Side-chain changes in a nanobody designed against bacterial cytidine deaminase

The starting design was a 126-residue nanobody (VHH) modelled against the N-terminal helix and a neighbouring strand of a bacterial cytidine deaminase. All structures here were computed, and the binding outcomes are predictions drawn from them, not measurements.

Target sequence: MEDELIQAAQEACKFSYSPYSNFSVGAAILTEDDQIFTGTNVENASLGLTMCAERVAVFNALSHGHRKFKLLAVYTPTDIPVYPCGACLQVISEFCDNLTIIIAWKRGKLRTTLNTLLTHPFRGEA

Starting binder sequence: QVQLVESGGALVQPGGSLRLSCAASGFSIGLNVARWYRQAPGKEREWVAAISGPDGTTTYEDSVKGRFTISRDDARNTVYLQMNSLKPEDTAVYYCAARILRRLNPGHYRLSGMHWGQGTQVTVSS

Predicted starting complex, target first:
Amino acid sequence: MEDELIQAAQEACKFSYSPYSNFSVGAAILTEDDQIFTGTNVENASLGLTMCAERVAVFNALSHGHRKFKLLAVYTPTDIPVYPCGACLQVISEFCDNLTIIIAWKRGKLRTTLNTLLTHPFRGEA
Amino acid sequence: QVQLVESGGALVQPGGSLRLSCAASGFSIGLNVARWYRQAPGKEREWVAAISGPDGTTTYEDSVKGRFTISRDDARNTVYLQMNSLKPEDTAVYYCAARILRRLNPGHYRLSGMHWGQGTQVTVSS
């Protein structure tokens, strides 16, 4: 099911709004009940307001009432792997303990985890 | 109705070649990940090759790399497995398989369970 999730991320990448960087990203998140929600990056002229593909995908799922996730795929049309930024990892860590993350690019894919990429996420006391 | 029908299995001599076909109906093969699996007598079913995405990205199990080629014909809705340099250990029933991405809304999919064909027997012996 990794390849199906990567394919969904690739499709989402086509809808990127990235006029400032010309760097498209697609993401797809798989829920516990086998639904897929996708996202792509939406840049803003004020770069701090840019929304990454991973956050769009997670927010898409959350706004449909899904809070339990099995897998995240991130696709970039690049020759080398590109990893989620720290902001995206922190947002994901709010809802997941140790999510499996697939990083896919034009020449391959690799598997990693949220805890490998962000070892000490900020945690609040609720 | 989703259906996968394999054909082309035969008895061949070691070093020979064979092309398997998988005709798909009820979904578009080019919009989904198509896979070949095989099952030798007394062994578990194992993955052989996959083709995915609009660009037709291919992946292979290590033992068949350089010998087997997966391809597809979107117009005929058919997936192929070209098998060259066949060895006795390639003897198995070969299965075509796919999980179907059903688009519910833009950016939202349901992922099916694995759909299997009936299989086609490949025997490599002198």

Numbering runs sequentially along each chain and follows no antibody scheme. The binder's CDR3 lay along the target strand, where Gly107, Tyr109 and Leu111 made backbone-to-backbone hydrogen bonds with target Thr38, Ile36 and Asp34, respectively. The Gly107 backbone also bonded to target Asn60, while binder His108 met target Gln35 and Phe37. On the helix, target Glu4 formed a salt bridge with binder Arg35 and packed against binder Val33, Arg99 and Leu111. Target Gln7 was hydrogen-bonded to the backbones of binder Leu31 and Gly53. This design served as the current lead until a variant outranked it.

1. Bearing L104N, G107I and Y109H, the binder was predicted to bind far less strongly. Leu104 had only grazed target Gln35, but Gly107 and Tyr109 had paired with the target strand, the tyrosine also packing on Ile36 and Thr38. No reliable pose emerged, so disruption of that pairing was only an inference, and no single change could be blamed. The starting design remained the current lead.

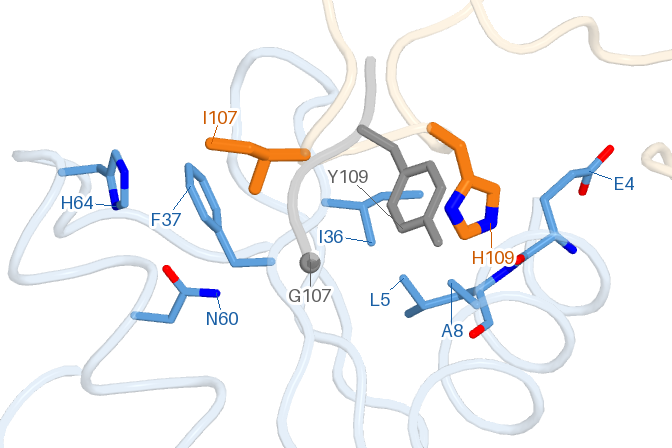
Y109H and G107I laid onto the earlier design's pose near target Ile36, Phe37 and Asn60, with old side chains gray, new ones orange and target residues blue. Dashes in these pictures mark polar contacts in a single prediction; a bond that most other predictions lack is treated as absent in the text.

2. Variant L31H/R103P showed a gain in predicted affinity and became the current lead. In CDR1, His31 hydrogen-bonded to target Glu11, replacing the backbone bond from Leu31 to Gln7, and binder Pro54 came to rest on target Gln10. Position 103 had no steady target contact before or after. A polar ring suits an acidic neighbour, and proline may have stiffened CDR3, but their contributions could not be separated.

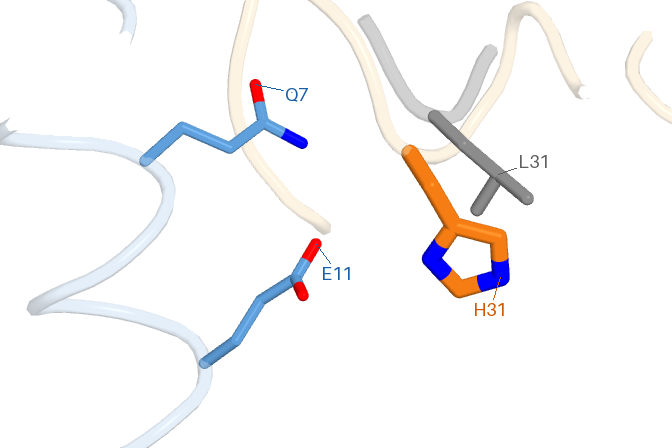
L31H beside target Gln7 and Glu11.

3. The CDR3 change G107K weakened predicted binding and was dropped. Lys107 kept both backbone bonds, to target Thr38 and Asn60, so the contacts did not explain the loss. Possibly a long, charged side chain was costly to accommodate where it found no partner.

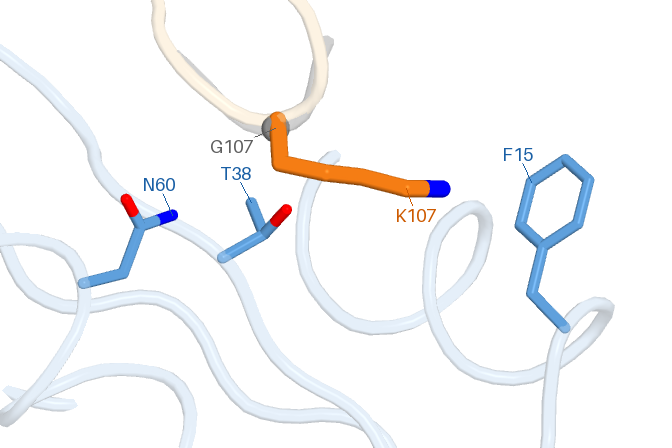
G107K with target Phe15, Thr38 and Asn60.

4. With R35N, P54Y and R110K, the binder was expected to bind far less strongly, and the current lead stood. The short, neutral Asn35 lost the salt bridge to target Glu4. In CDR2, Tyr54 packed on target Gln7 as well as Gln10, and in CDR3, Lys110 bonded to the backbone of target Asp33, where arginine had only brushed Asp34 and Gln35. The missing charge pair was a plausible cause, though it was not tested alone.

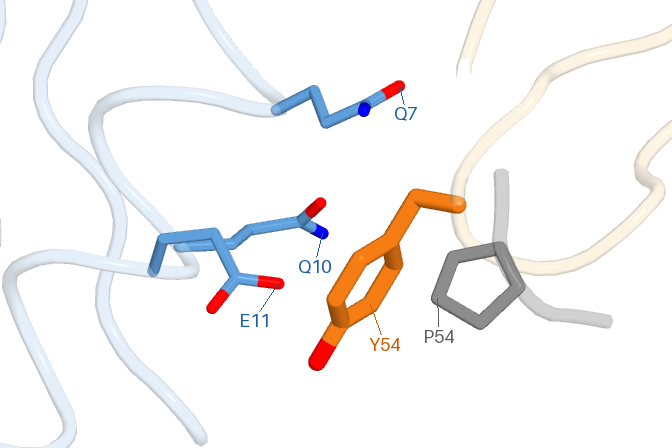
P54Y near target Gln7, Gln10 and Glu11, with the old binder laid onto the new pose.

5. Variant H31R showed essentially no change in computed affinity, and His31 stayed. Arg31 gave up the hydrogen bond to target Glu11 and made a backbone bond to Gln7, as leucine had. Despite its positive charge it formed no salt bridge with Glu11, a reminder that nearby opposite charges need not pair.

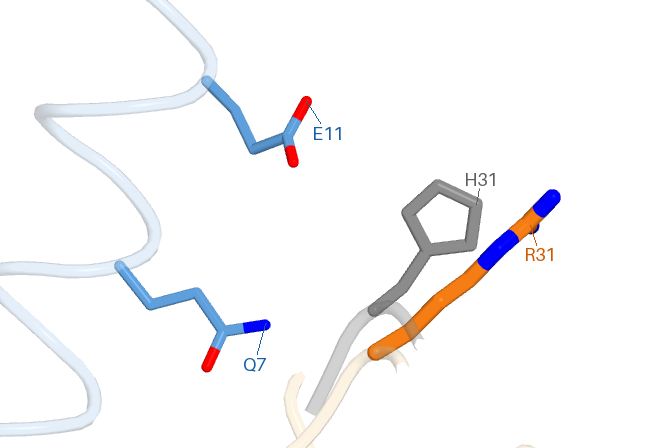
H31R beside target Gln7 and Glu11.

6. G53H in CDR2 and H108S in CDR3 greatly weakened modelled binding and were discarded. His53 kept the backbone bond to target Gln7 and added packing there. Ser108 still touched target Phe37 but lost the hydrogen bond to Gln35. Elsewhere, binder Leu101 gained packing on target Glu4, and Gly107 another bond to target Thr38. Losing the ring at 108 may have outweighed these additions, or position 53 may have tolerated a side chain poorly.

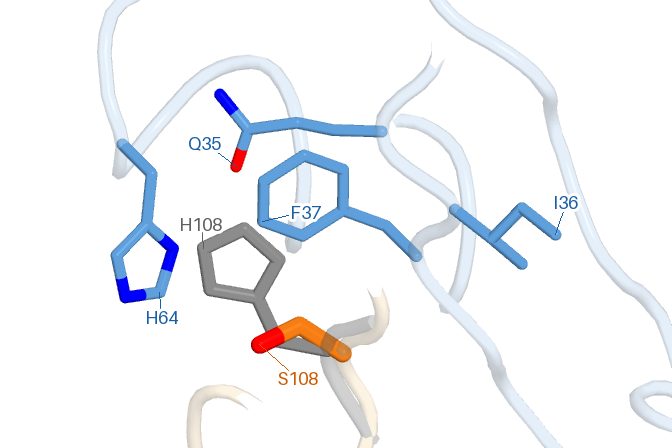
H108S among target Gln35, Ile36, Phe37 and His64.

7. Carrying A34M, the binder was predicted to bind more strongly, and this variant became the current lead. Neither alanine nor methionine at this CDR1 position made steady contact with the target, so the benefit was presumably indirect. The larger hydrophobic side chain may have filled space within the nanobody and steadied its interface neighbours, Val33 and Arg35.

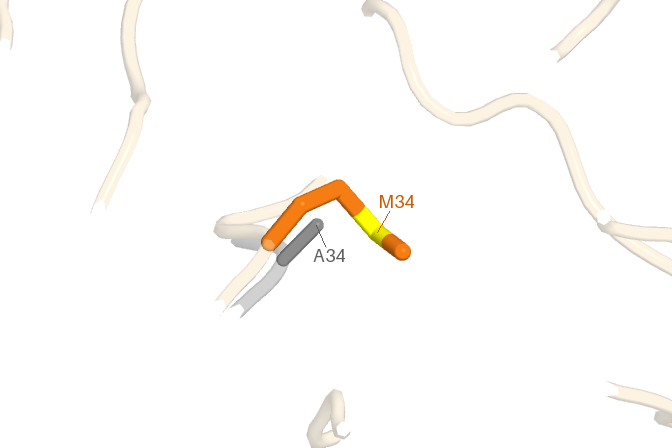
A34M, with no target residue close enough to be drawn.

8. Variant H31S/S52Q/R110K had about the same predicted affinity and was not kept. Ser31 lost the bond to target Glu11 and only grazed Gln7. In CDR2, Gln52 packed on target Asp3 and bonded to its backbone, whereas serine had scarcely reached Gln7. Binder Arg35 gained a salt bridge to Asp3, and position 110 remained peripheral. Gains and losses may have cancelled, or each may have mattered little.

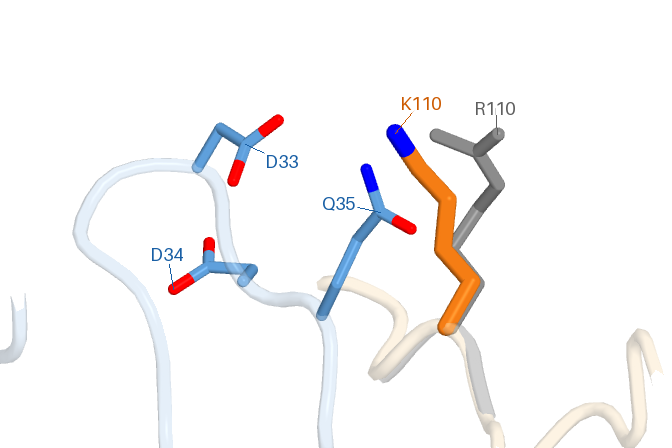
R110K near target Asp33, Asp34 and Gln35.

9. G30Y in CDR1 and Y109R in CDR3 weakened predicted binding, leaving the current lead in place. Tyr30 made a backbone bond to target Gln7, which glycine had only brushed. Arg109 kept the backbone pairing with target Ile36 and formed a salt bridge with Glu11, but the tyrosine's packing on Ile36 and Thr38 disappeared, as did that of binder Leu111 on Ile36. This suggested that covering the strand was worth more than a new charge pair, although G30Y may have contributed.

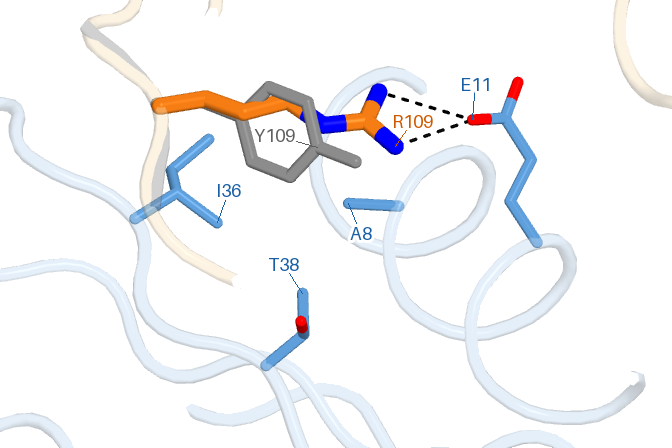
Y109R among target Ala8, Glu11, Ile36 and Thr38.

10. Bearing S52N and H108F, the binder was computed to bind far less strongly and was set aside. Ser52 had scarcely touched target Gln7, whereas His108 had bonded to Gln35 and packed on Phe37. Phenylalanine keeps a ring but lacks histidine's hydrogen-bonding nitrogens. That offered a possible explanation, but the variant could not be placed reliably enough to check it.

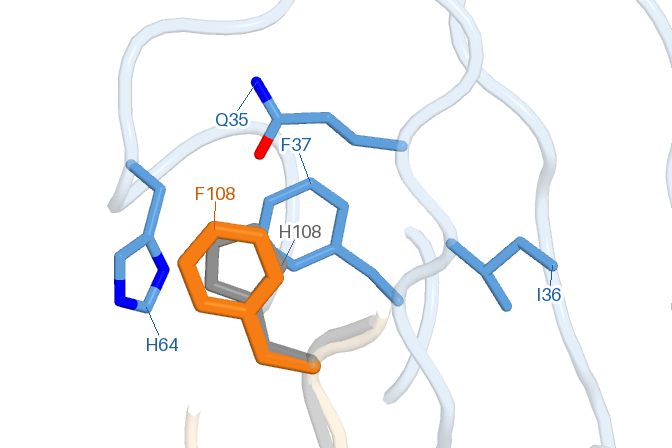
H108F with target Gln35, Ile36, Phe37 and His64.

11. Variant I29V/I100V/N105G gained predicted affinity, and all three changes passed into the current lead. Position 29 in CDR1 and positions 100 and 105 in CDR3 had no lasting contact with the target in either design, so the contacts gave no explanation. Smaller side chains and a flexible glycine might have let the loops settle more easily.

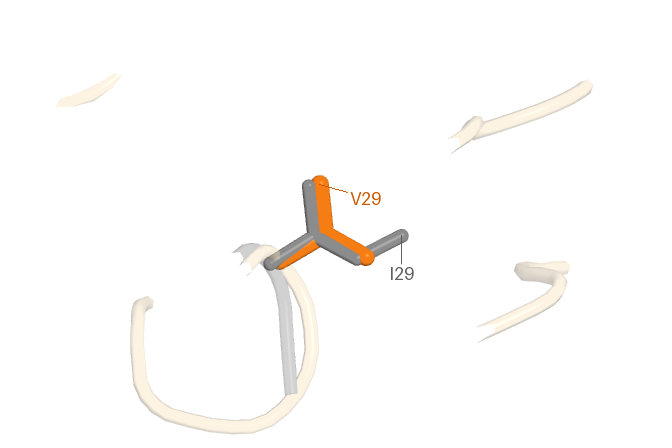
I29V, with no target residue near enough to appear.

12. G30Q in CDR1, with H108T and L111Y in CDR3, sharply weakened predicted binding, and none was retained. Gly30 had been marginal, but His108 had engaged target Gln35 and Phe37, and Leu111 had nestled against Met1, Glu4 and Ile36. The variant had no dependable pose. Threonine may have been too short to replace histidine, or tyrosine too bulky for the leucine's site.

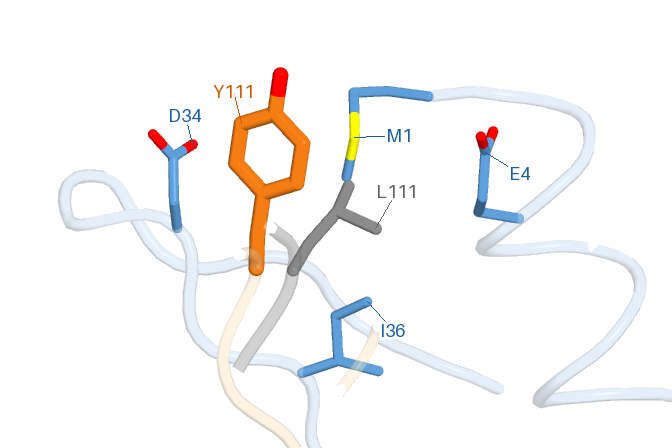
L111Y with target Met1, Glu4, Asp34 and Ile36.

13. With H31R, now made in the updated current lead, the binder was predicted to bind about as strongly, and histidine was retained. Arg31 lost the bond to target Glu11 and this time merely skimmed Gln7. Because nothing evident replaced that bond, it appeared to contribute little.

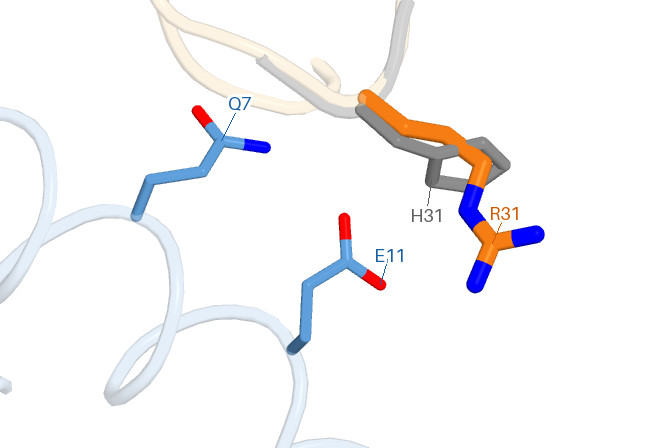
H31R near target Gln7 and Glu11.

14. Variant S52T/G107I showed a large loss in modelled affinity and was rejected. Thr52, like serine, hardly reached target Gln7. Ile107 kept the backbone bonds to target Thr38 and Asn60 and added packing on Asn60. Binder His31 gained a backbone bond to target Gln7, while Leu101 lost its packing there. A β-branched residue at 107 may have strained CDR3, which would also fit variant 1, though neither variant isolated it.

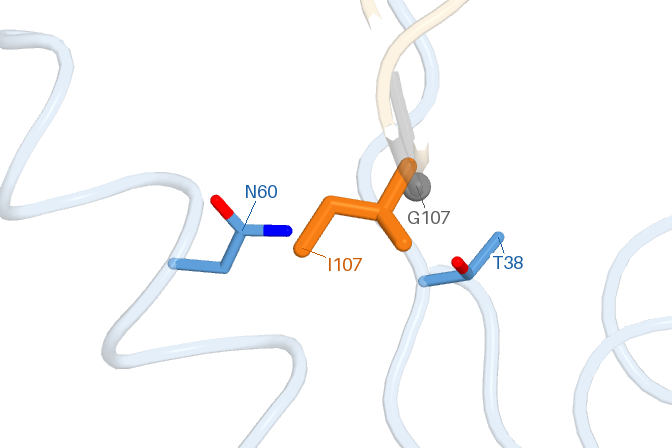
G107I beside target Thr38 and Asn60.

15. H31T in CDR1 and G107H in CDR3 left predicted binding much as it was, and the current lead was unchanged. Thr31 lost the bond to target Glu11 and only grazed Gln7. His107 preserved both backbone bonds, packed on target Phe15 and Thr38, and added a hydrogen bond to Thr38. A flat, polar ring may have earned enough from these contacts to repay the cost of replacing glycine.

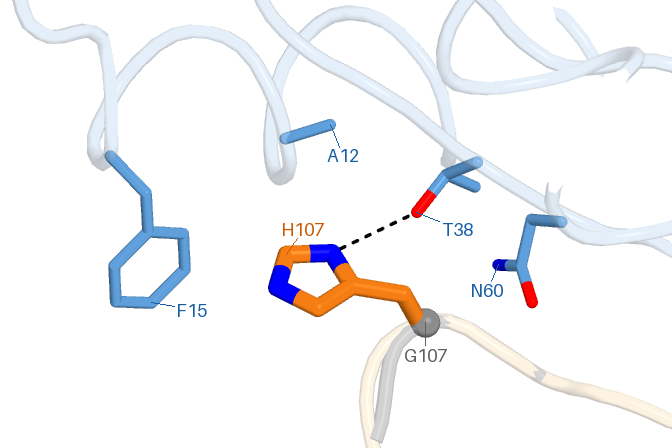
G107H among target Ala12, Phe15, Thr38 and Asn60.

16. Carrying Y109T and L111Q, the binder was expected to bind far less strongly, and both changes were dropped. Tyr109 and Leu111 had jointly covered target Ile36, with the tyrosine extending to Thr38 and the leucine to Met1 and Glu4. No trustworthy pose was obtained, but a small threonine and a polar glutamine probably could not supply that largely hydrophobic packing.

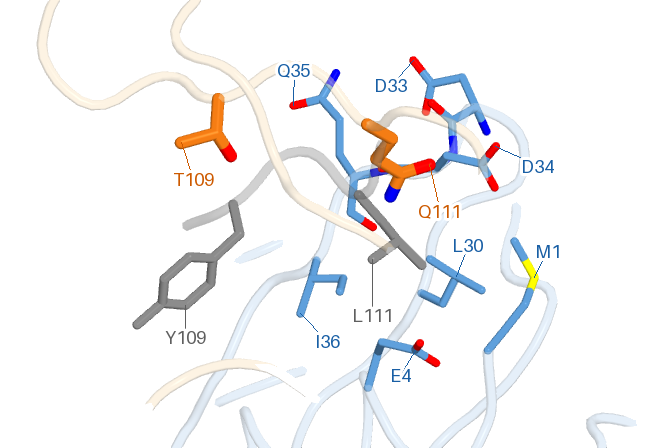
Y109T and L111Q laid onto the earlier design's pose, near target Met1, Glu4, Asp34 and Ile36.

17. Variant R99N/G107R/Y109W lost predicted affinity and was not carried forward. Asn99 still packed on target Glu4, Trp109 reproduced the tyrosine's contacts, and Arg107 kept its backbone bonds while reaching target Phe15. Binder Leu104 and Arg110 gained packing on target Gln35, but Leu101 lost its packing on Gln7. The contacts identified no clear cause, although a long cation at 107 recalled the lysine of variant 3.

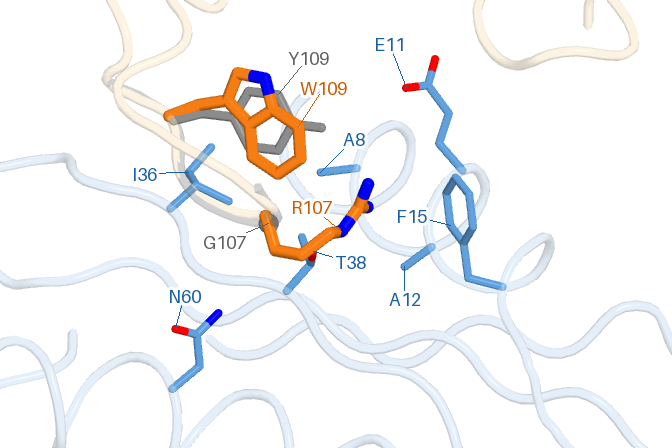
G107R and Y109W near target Phe15, Ile36, Thr38 and Asn60.

18. The CDR3 changes G107L and R110D weakened computed binding, so the current lead stood. Leu107 maintained the backbone bonds to target Thr38 and Asn60 without adding contacts. Asp110, like arginine, touched the target only lightly, but it placed a negative charge near target Asp33 and Asp34. Either unrewarded bulk or charge repulsion could have accounted for the loss.

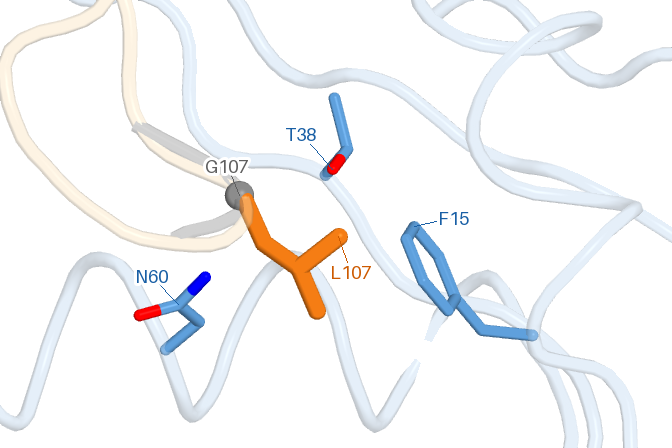
G107L with target Phe15, Thr38 and Asn60.

The best design overall was variant 11, which differed from the start by I29V, L31H, A34M, I100V, R103P and N105G. Its predicted binding was far better than that of the starting design, and its interface was modelled with confidence.

Final binder sequence: QVQLVESGGALVQPGGSLRLSCAASGFSVGHNVMRWYRQAPGKEREWVAAISGPDGTTTYEDSVKGRFTISRDDARNTVYLQMNSLKPEDTAVYYCAARVLRPLGPGHYRLSGMHWGQGTQVTVSS

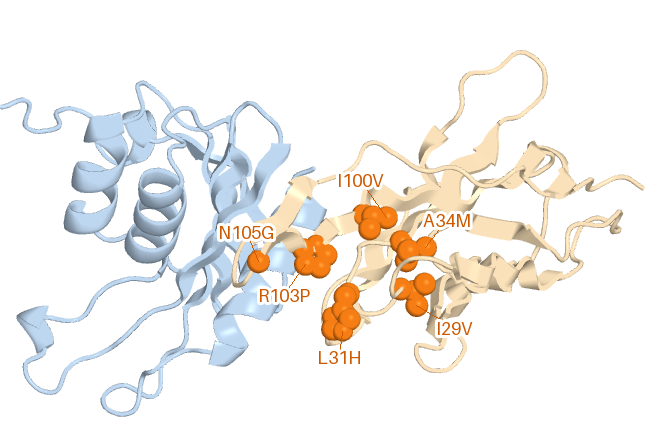
The whole final complex, with the target pale blue, the binder pale orange and the side chains that differ from the start as orange spheres.

The predictions favored a binder whose CDR3 paired with the target strand through the backbones of residues 107, 109 and 111. The preferred side chains were a hydrogen-bonding ring at His108, an aromatic at Tyr109 and an aliphatic group at Leu111, the latter two covering target Ile36. Against the helix, the favored design used a positive Arg35 opposite target Glu4, with compact Val33, Gly53 and Pro54 lying along the surface. Most of these preferences rested on combined changes, and Val33 was never varied. Glycine suited position 107, where histidine was the only replacement seen without a loss, while position 31 accepted several polar residues.

The predictions disfavored lysine at 107, along with variants that put arginine or a bulky aliphatic residue there, removed the Arg35 salt bridge, replaced His108 or gave up the packing at 109 and 111. Extra contacts alone did not ensure a gain. What the models favored was an intact central interface, supported by Met34 and by loop changes that mostly made no steady contact with the target.